A minibinder for Immediate-early protein 2

A phenylalanine on a strand, flanked by hydrophobic loop residues, marks this site on Immediate-early protein 2 from Actinomycetes. Beside it runs a helical stretch bearing leucines, valines and arginines.

Target sequence, possibly a single domain: MSAFRIDRTSPLSADEVWRRLTDWPAHAHQVPLTRISVLTPGPTRTGTVFVARTGLGRAAFDDPMEVVRWQPPAPGVPGLCRLAKRGRAITGWAEIHVREAAGGTLVRWEEELRIGLLPRPLAPLTERAGRVVFGRAVDRLLRH

Starting 70-residue minibinder: SDMEEQDAIMNDGSLTNDQKIDKLLVIMIKMIQRLVRDSKDGSEGAKKEMKKTVKALIQNLDQLESRQAQ

The two are predicted to dock like this:
């Protein structure tokens, strides 16, 4: 099992939390040796594709992701974004939920990450690293 | 070795929690890149060393995650 979940609260508004968490290039600064390129022009929407590339040289890993659901938060409407991992090396999905609450915003980031070229005993490592990295990323992106 | 490098990172009082996480992630990324580059089975010693490295990374990341939750 390689899925993990991050739950956080923030004093920021749902709109501001959404804006920060879906600023895909800003995520590159949260992971070592990582670059992010948004391949589709314009603001994020269903069909937006971006690629995270991690590592050095020709053996770097690509994690292309497509936005398959895009529902920005609005009054009475929770924000929901679902990403499908479209590469061969890394498969899975990510899902971001942003909901208004008393005094701020509730955030849930869920992700399943499977590295198909790695031995199965590495699955616990990838889950653990993912939880640590994305938990820190959410905390950093929402800090102010 | 990668295990010795991890121990040095975890015991380095000059590193912040964030810096330790970054350095452990670099070890992990480089290990994964080596596994992809080396597509065939390694020696019994190399497999044993990789298992030790993975186990240590999990334990150390768990430890650092606990410090974040405080």
């Amino acid at each position: 099992m390689s899925a993990f979940r991050i739950d956080r609260t923030s004093p920021l508004s749902a709109d501001e939390v959404w804006r920060r968490l879906t600023d895909w290039p800003a995520h590159a600064h949260q992971v070592p040796l990582t670059r992010i390129s948004v391949l589709t022009p314009g603001p994020t929407r269903t069909g937006t594709v971006f690629v995270a590339r991690t590592g050095l040289g020709r053996a770097a890993f690509d994690d292309p992701m497509e936005v398959v659901r895009w529902q920005p938060p609005a009054p009475g409407v929770p924000g929901l974004c679902r990403l499908a991992k479209r590469g061969r090396a890394i498969t899975g999905w990510a899902e971001i939920h942003v909901r208004e609450a008393a005094g701020g915003t509730l955030v849930r980031w869920e992700e399943e990450l499977r590295i198909g070229l790695l031995p199965r005993p590495l699955a616990p490592l990838t889950e653990r690293a993912g939880r640590v990295v994305f938990g820190r990323a959410v905390d950093r992106l929402l800090r102010h | 070795s990668d295990m010795e490098e991890q121990d040095a990172i975890m015991n380095d009082g000059s590193l912040t929690n964030d810096q330790k996480i970054d350095k452990l992630l670099v070890i992990m990324i480089k290990m994964i890149q080596r596994l992809v580059r080396d597509s065939k089975d390694g020696s019994e010693g190399a497999k044993k060393e990789m298992k030790k490295t993975v186990k240590a990374l999990i334990q150390n990341l768990d430890q650092l995650e606990s410090r974040q939750a405080q």

All structures and effects on binding were computed, and none was measured. Each design was built on the incumbent, the best design so far, and compared with it. Replaced residues always belong to the binder, and the residues they touched belong to the target.

Design 1. K55I and D62E altered helix 3, where K55 had no lasting contact and D62 formed a salt bridge with target R128. Predicted affinity was higher, and both replacements were carried forward. E62 kept the bridge while I55 reached L125, so added hydrophobic contact may have helped, though neither replacement was tested alone.

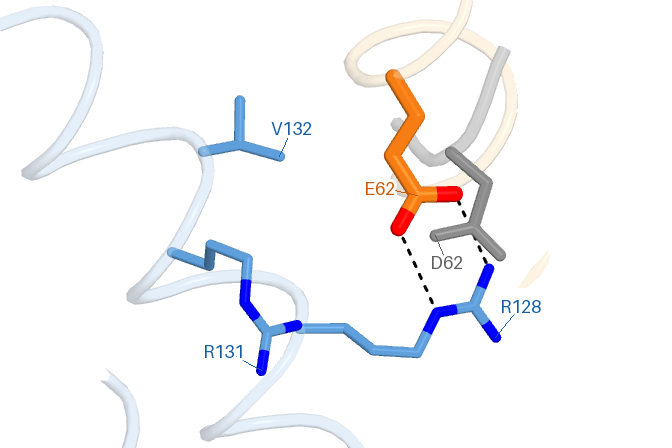
D62E beside target R128, R131 and V132, with the old side chain gray, the new one orange and target residues blue. Throughout, dashed lines are the polar contacts of just the one model drawn; the description keeps to bonds found in a majority of the models.

Design 2. I32F enlarged a helix 2 residue that rested against target F61, and E62D shortened the partner of R128. Predicted affinity was far lower. F32 touched F61, I115 and L118, and D62 kept the salt bridge, so the contacts did not explain the loss.

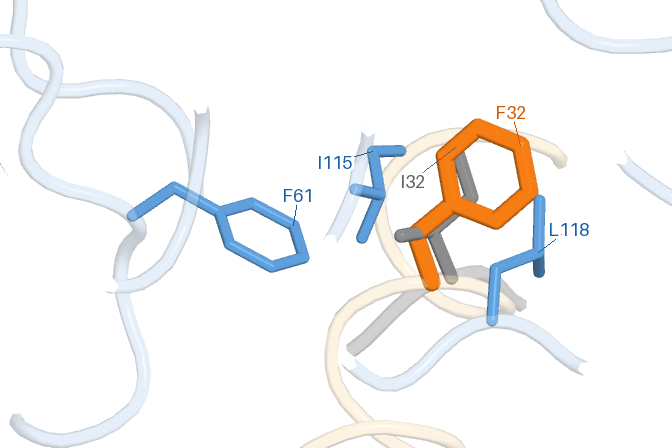
I32F with target F61, I115 and L118.

Design 3. I58T, paired with E62D, replaced a helix 3 isoleucine lying against target L125, R128 and A129. The pair was expected to reduce affinity. T58 gained P124 but lost A129, while D62 still bridged to R128. A smaller, polar side chain may have suited this largely hydrophobic patch less well.

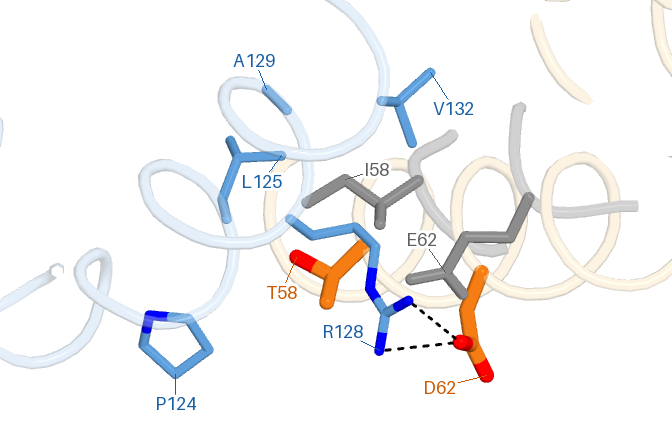
I58T and E62D near target P124, L125, R128 and A129.

Design 4. Q33F replaced a helix 2 glutamine hydrogen-bonded to the target backbone at L56 and A59, and V54L enlarged a helix 3 neighbor of L125. Predicted affinity was about the same. F33 lay across T54, G55, A59, A60 and F61, and L54 added L122, so broader packing perhaps offset the lost hydrogen bonds.

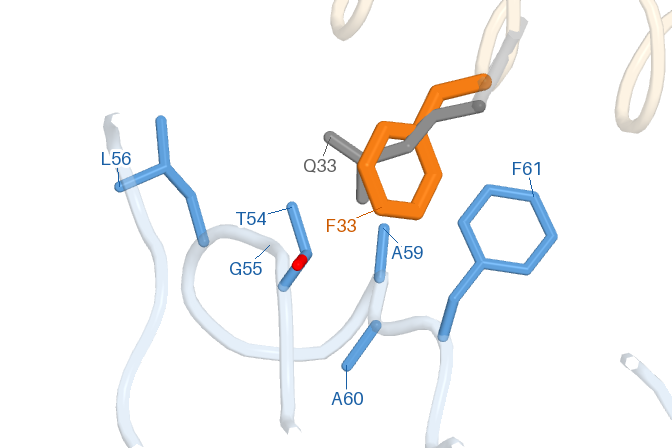
Q33F with target T54, G55, L56, A59, A60 and F61.

Design 5. I32F and V36G changed two helix 2 residues touching target F61, with V36 also reaching L117. The design was expected to bind about as well as the incumbent. F32 met F61 and I115, while G36 only grazed L117. Removing the valine may have made room for the ring.

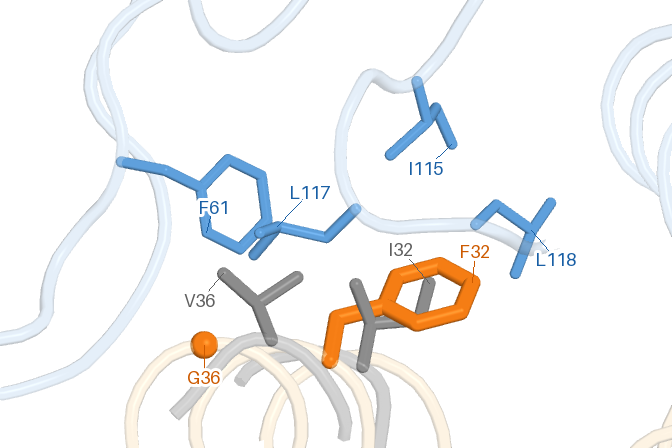
I32F and V36G near target F61, I115, L117 and L118.

Design 6. Q33L, I58V and E62D changed the residues that bonded to the target's loop backbone, covered A129 and paired with R128, respectively. A weaker binder was expected. L33 traded hydrogen bonds for packing, V58 lost A129, and D62 bridged to both R128 and R131. The extra bridge apparently did not outweigh the other changes.

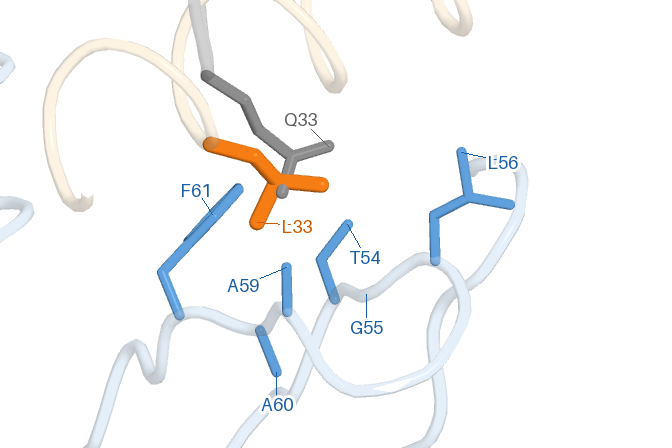
Q33L with target G55, L56, A59, A60 and F61.

Design 7. On helix 2, M28F replaced a neighbor of target A129, while I32R and V36I replaced two neighbors of F61. Together they were expected to reduce affinity greatly. F28 and I36 made no lasting contact, and R32 lay against F61 and I115, where burying a charge was probably costly.

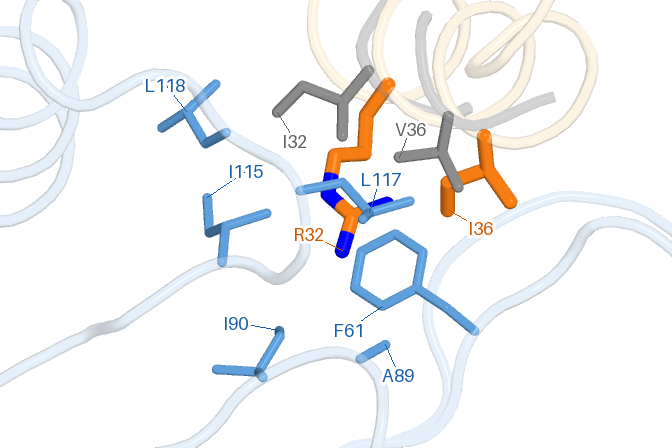
I32R and V36I near target F61, I115, L117 and L118.

Design 8. D18E lengthened a helix 2 acid bridging to target R136 and R140, and Q59D changed a helix 3 residue that brushed R128. Predicted affinity hardly moved. E18 added a bridge to R143 but lost a backbone hydrogen bond, and D59 paired with R128. Surface salt bridges often add little because water competes for the charges, which may have applied here.

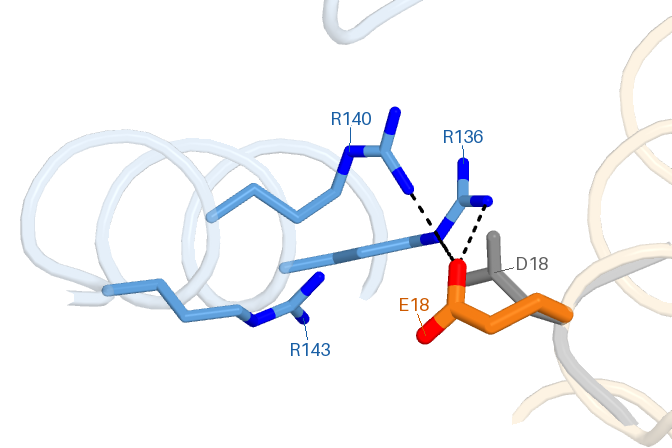
D18E with target R136, R140 and R143.

Design 9. D22N neutralized a helix 2 partner of target R136, alongside Q33L at the loop and I58V by A129. Expected affinity stayed level. The bridge, the loop hydrogen bonds and that A129 contact all disappeared. Design 6 had carried E62D instead of D22N, hinting that the shorter acid contributed to its decline.

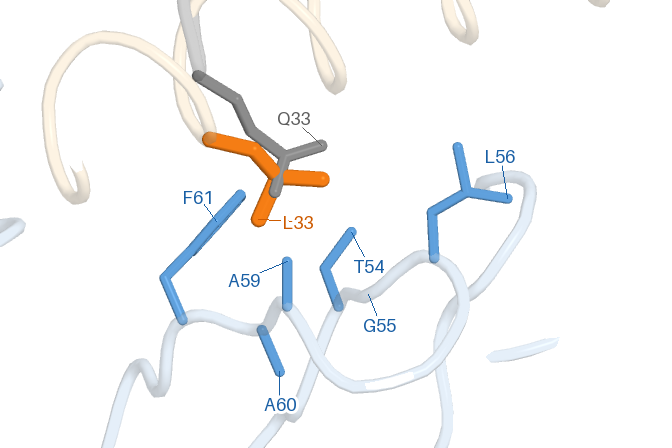
Q33L beside target T54, G55, L56, A59, A60 and F61.

Design 10. I32F and E62D, at the contacts with target F61 and R128, were joined by R67L at a helix 3 position with no lasting contact. Predicted affinity was far higher, and this became the incumbent. F32 nestled among F61, I115, L118, T126 and A129, and D62 kept its bridge, although binder I55 left L125. Only R67L separated this from design 2, yet L67 had no steady partner either. It presumably acted indirectly, perhaps by changing how the helices settled around the ring.

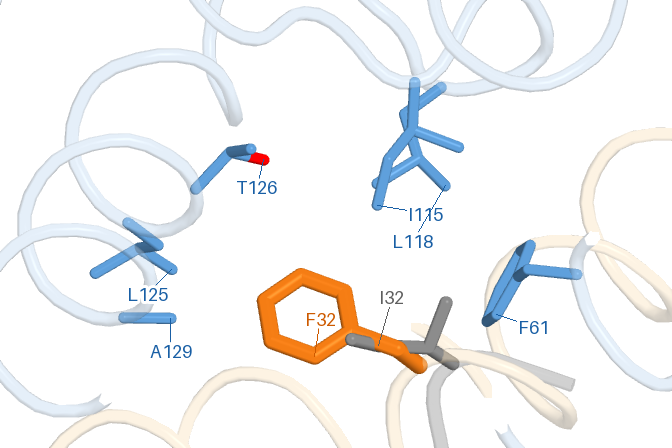
I32F with target F61, I115, L118, L125, T126 and A129.

Design 11. D18Q and D22Q neutralized both acids facing target R136, and K30Y replaced a helix 2 lysine touching L56. Predicted affinity was essentially unchanged. Q18 hydrogen-bonded to R136, Q22 made only glancing contact, and Y30 added L33. Either the bridges mattered little or the new contacts compensated.

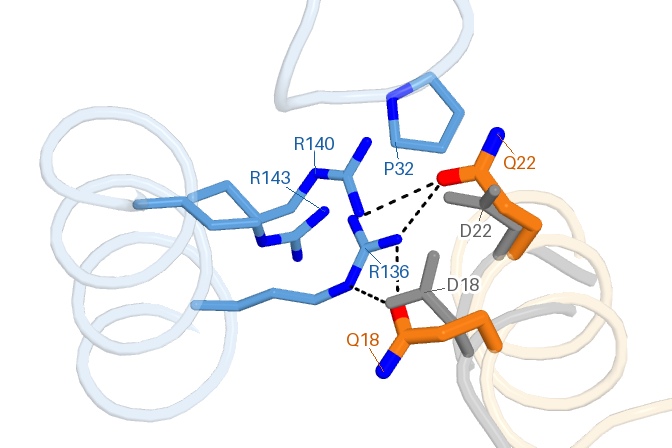
D18Q and D22Q near target P32, R136, R140 and R143.

Design 12. L25P replaced a helix 2 leucine against target P32 and R136, and L57R a helix 3 leucine against L125. The result was expected to be a much weaker binder. The binder shifted on the target, with P25 touching P32 and L33, R57 still on L125, and binder I29 losing P32 and L33. Proline probably distorted the helix, and arginine brought charge to a hydrophobic contact, so either could have been responsible.

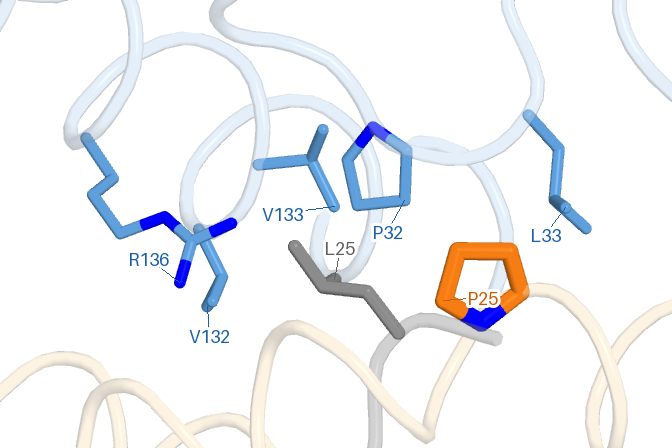
L25P with target P32, L33, V132, V133 and R136.

Design 13. D18Y removed the acid bridging to target R136 and R140, and Q68N shortened a helix 3 residue bonded to the backbone of V132. Little change in affinity was expected. N68 scarcely reached V132, while Y18 lay against both arginines and hydrogen-bonded to R140, possibly standing in for the salt bridges.

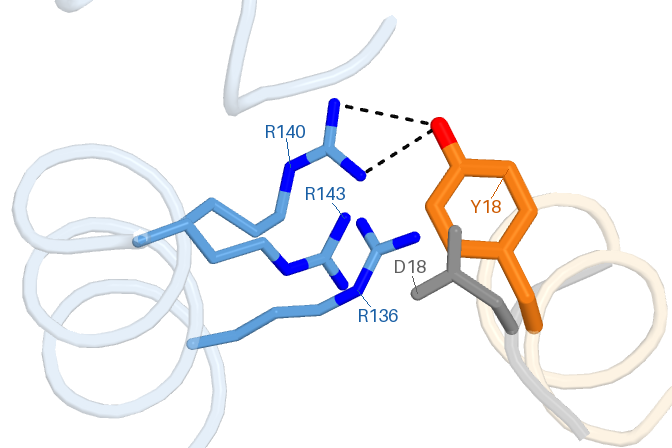
D18Y beside target R136, R140 and R143.

Design 14. S39A removed a helix 2 hydroxyl bonded to the backbone of target L117, while V54A and L64I changed helix 3 contacts with L122 and V132. Predicted affinity was similar to the incumbent's. Both alanines made only faint contact and I64 stayed on V132, suggesting that the serine and valine were dispensable.

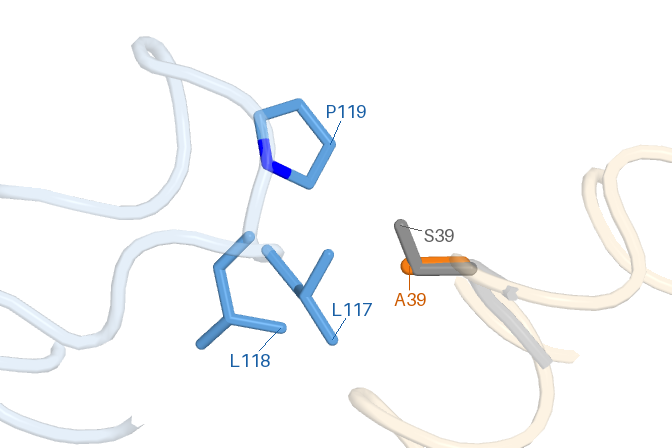
S39A with target L117, L118 and P119.

Design 15. D22N, F32M and Q68M replaced a partner of target R136, the ring beside F61 and the glutamine on V132. The design was expected to be neither stronger nor weaker. N22 lost the bridge, M32 kept only F61, and M68 touched V132 and R136. A flexible hydrophobic residue apparently sufficed at binder position 32 in this combination.

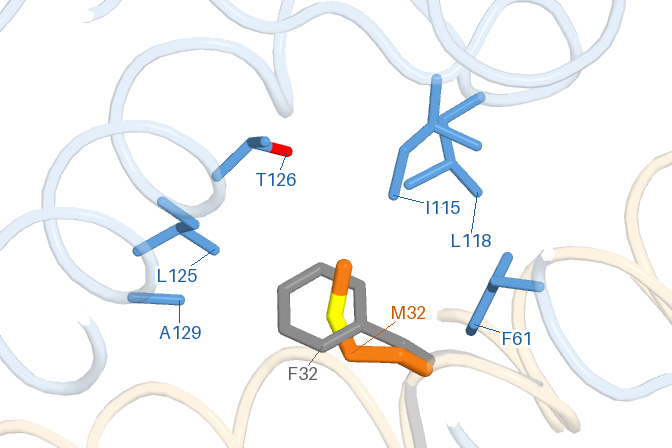
F32M near target F61, I115, L118, L125, T126 and A129.

Design 16. K30F and L64I changed the residues resting on target L56 and V132. Predicted affinity held steady. F30 added L33 and I64 retained V132, but binder L61 lost L125 and binder Q68 lost V132, so gains and losses may have cancelled.

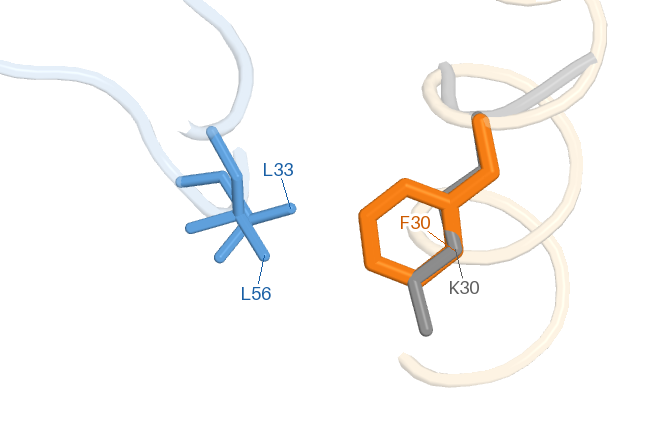
K30F with target L33 and L56.

Design 17. Q33L replaced the loop-bonding glutamine, V36M a valine against target F61, L117 and L118, and L64A a leucine on V132. They were expected to leave affinity much the same. L33 packed without hydrogen bonds, M36 added I115, A64 nearly lost V132, and binder F32 left F61. The hydrophobic patch seemed to accept more than one arrangement.

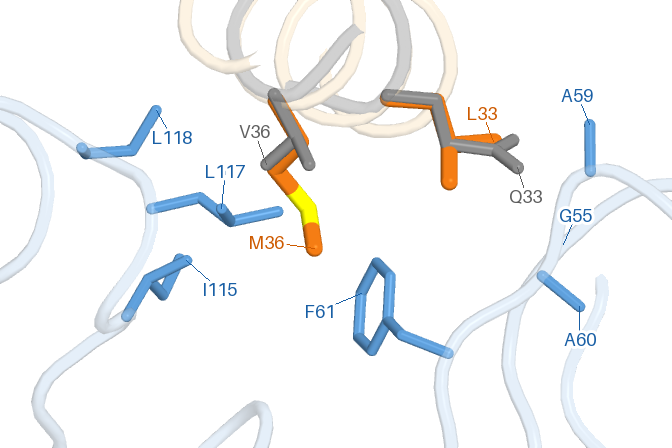
Q33L and V36M near target A59, A60, F61, I115, L117 and L118.

Design 10 was the best overall, with far higher predicted affinity than the start. It carried I32F, K55I and R67L, position 62 having returned to aspartate.

Final sequence: SDMEEQDAIMNDGSLTNDQKIDKLLVIMIKMFQRLVRDSKDGSEGAKKEMKKTVIALIQNLDQLESLQAQ

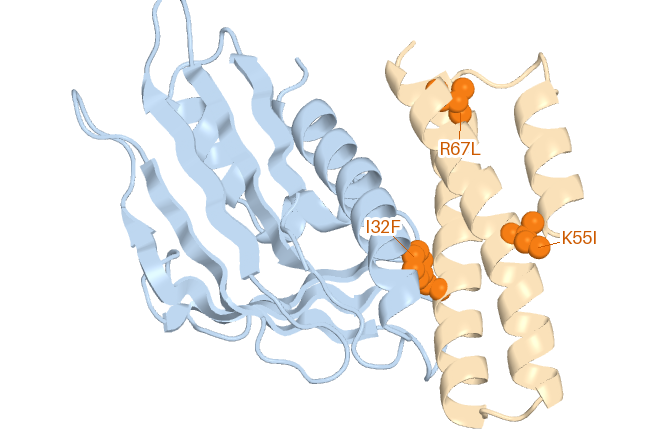
The final complex, with the target pale blue, the binder pale orange and side chains differing from the start as orange spheres.

The predictions favored a hydrophobic face spanning two binder helices. On helix 2, L25, V26 and I29 covered target P32, while F32 and V36 met the patch around target F61 and L118. On helix 3, L57, I58 and L61 covered target L125. Binder position 32 suited a hydrophobic side chain, but phenylalanine was part of a gain only alongside leucine at 67, so the two are best kept together.

Around this core, binder Q33 bonded to the target's loop backbone, and acids at 18, 22, 62 and 65 paired with target arginines. Positions 18 and 22 tolerated neutral residues, and 33 accepted hydrophobic ones in some combinations. The predictions disfavored designs with proline at 25, arginine at 32 or 57, or threonine at 58, although each was tested only alongside other replacements.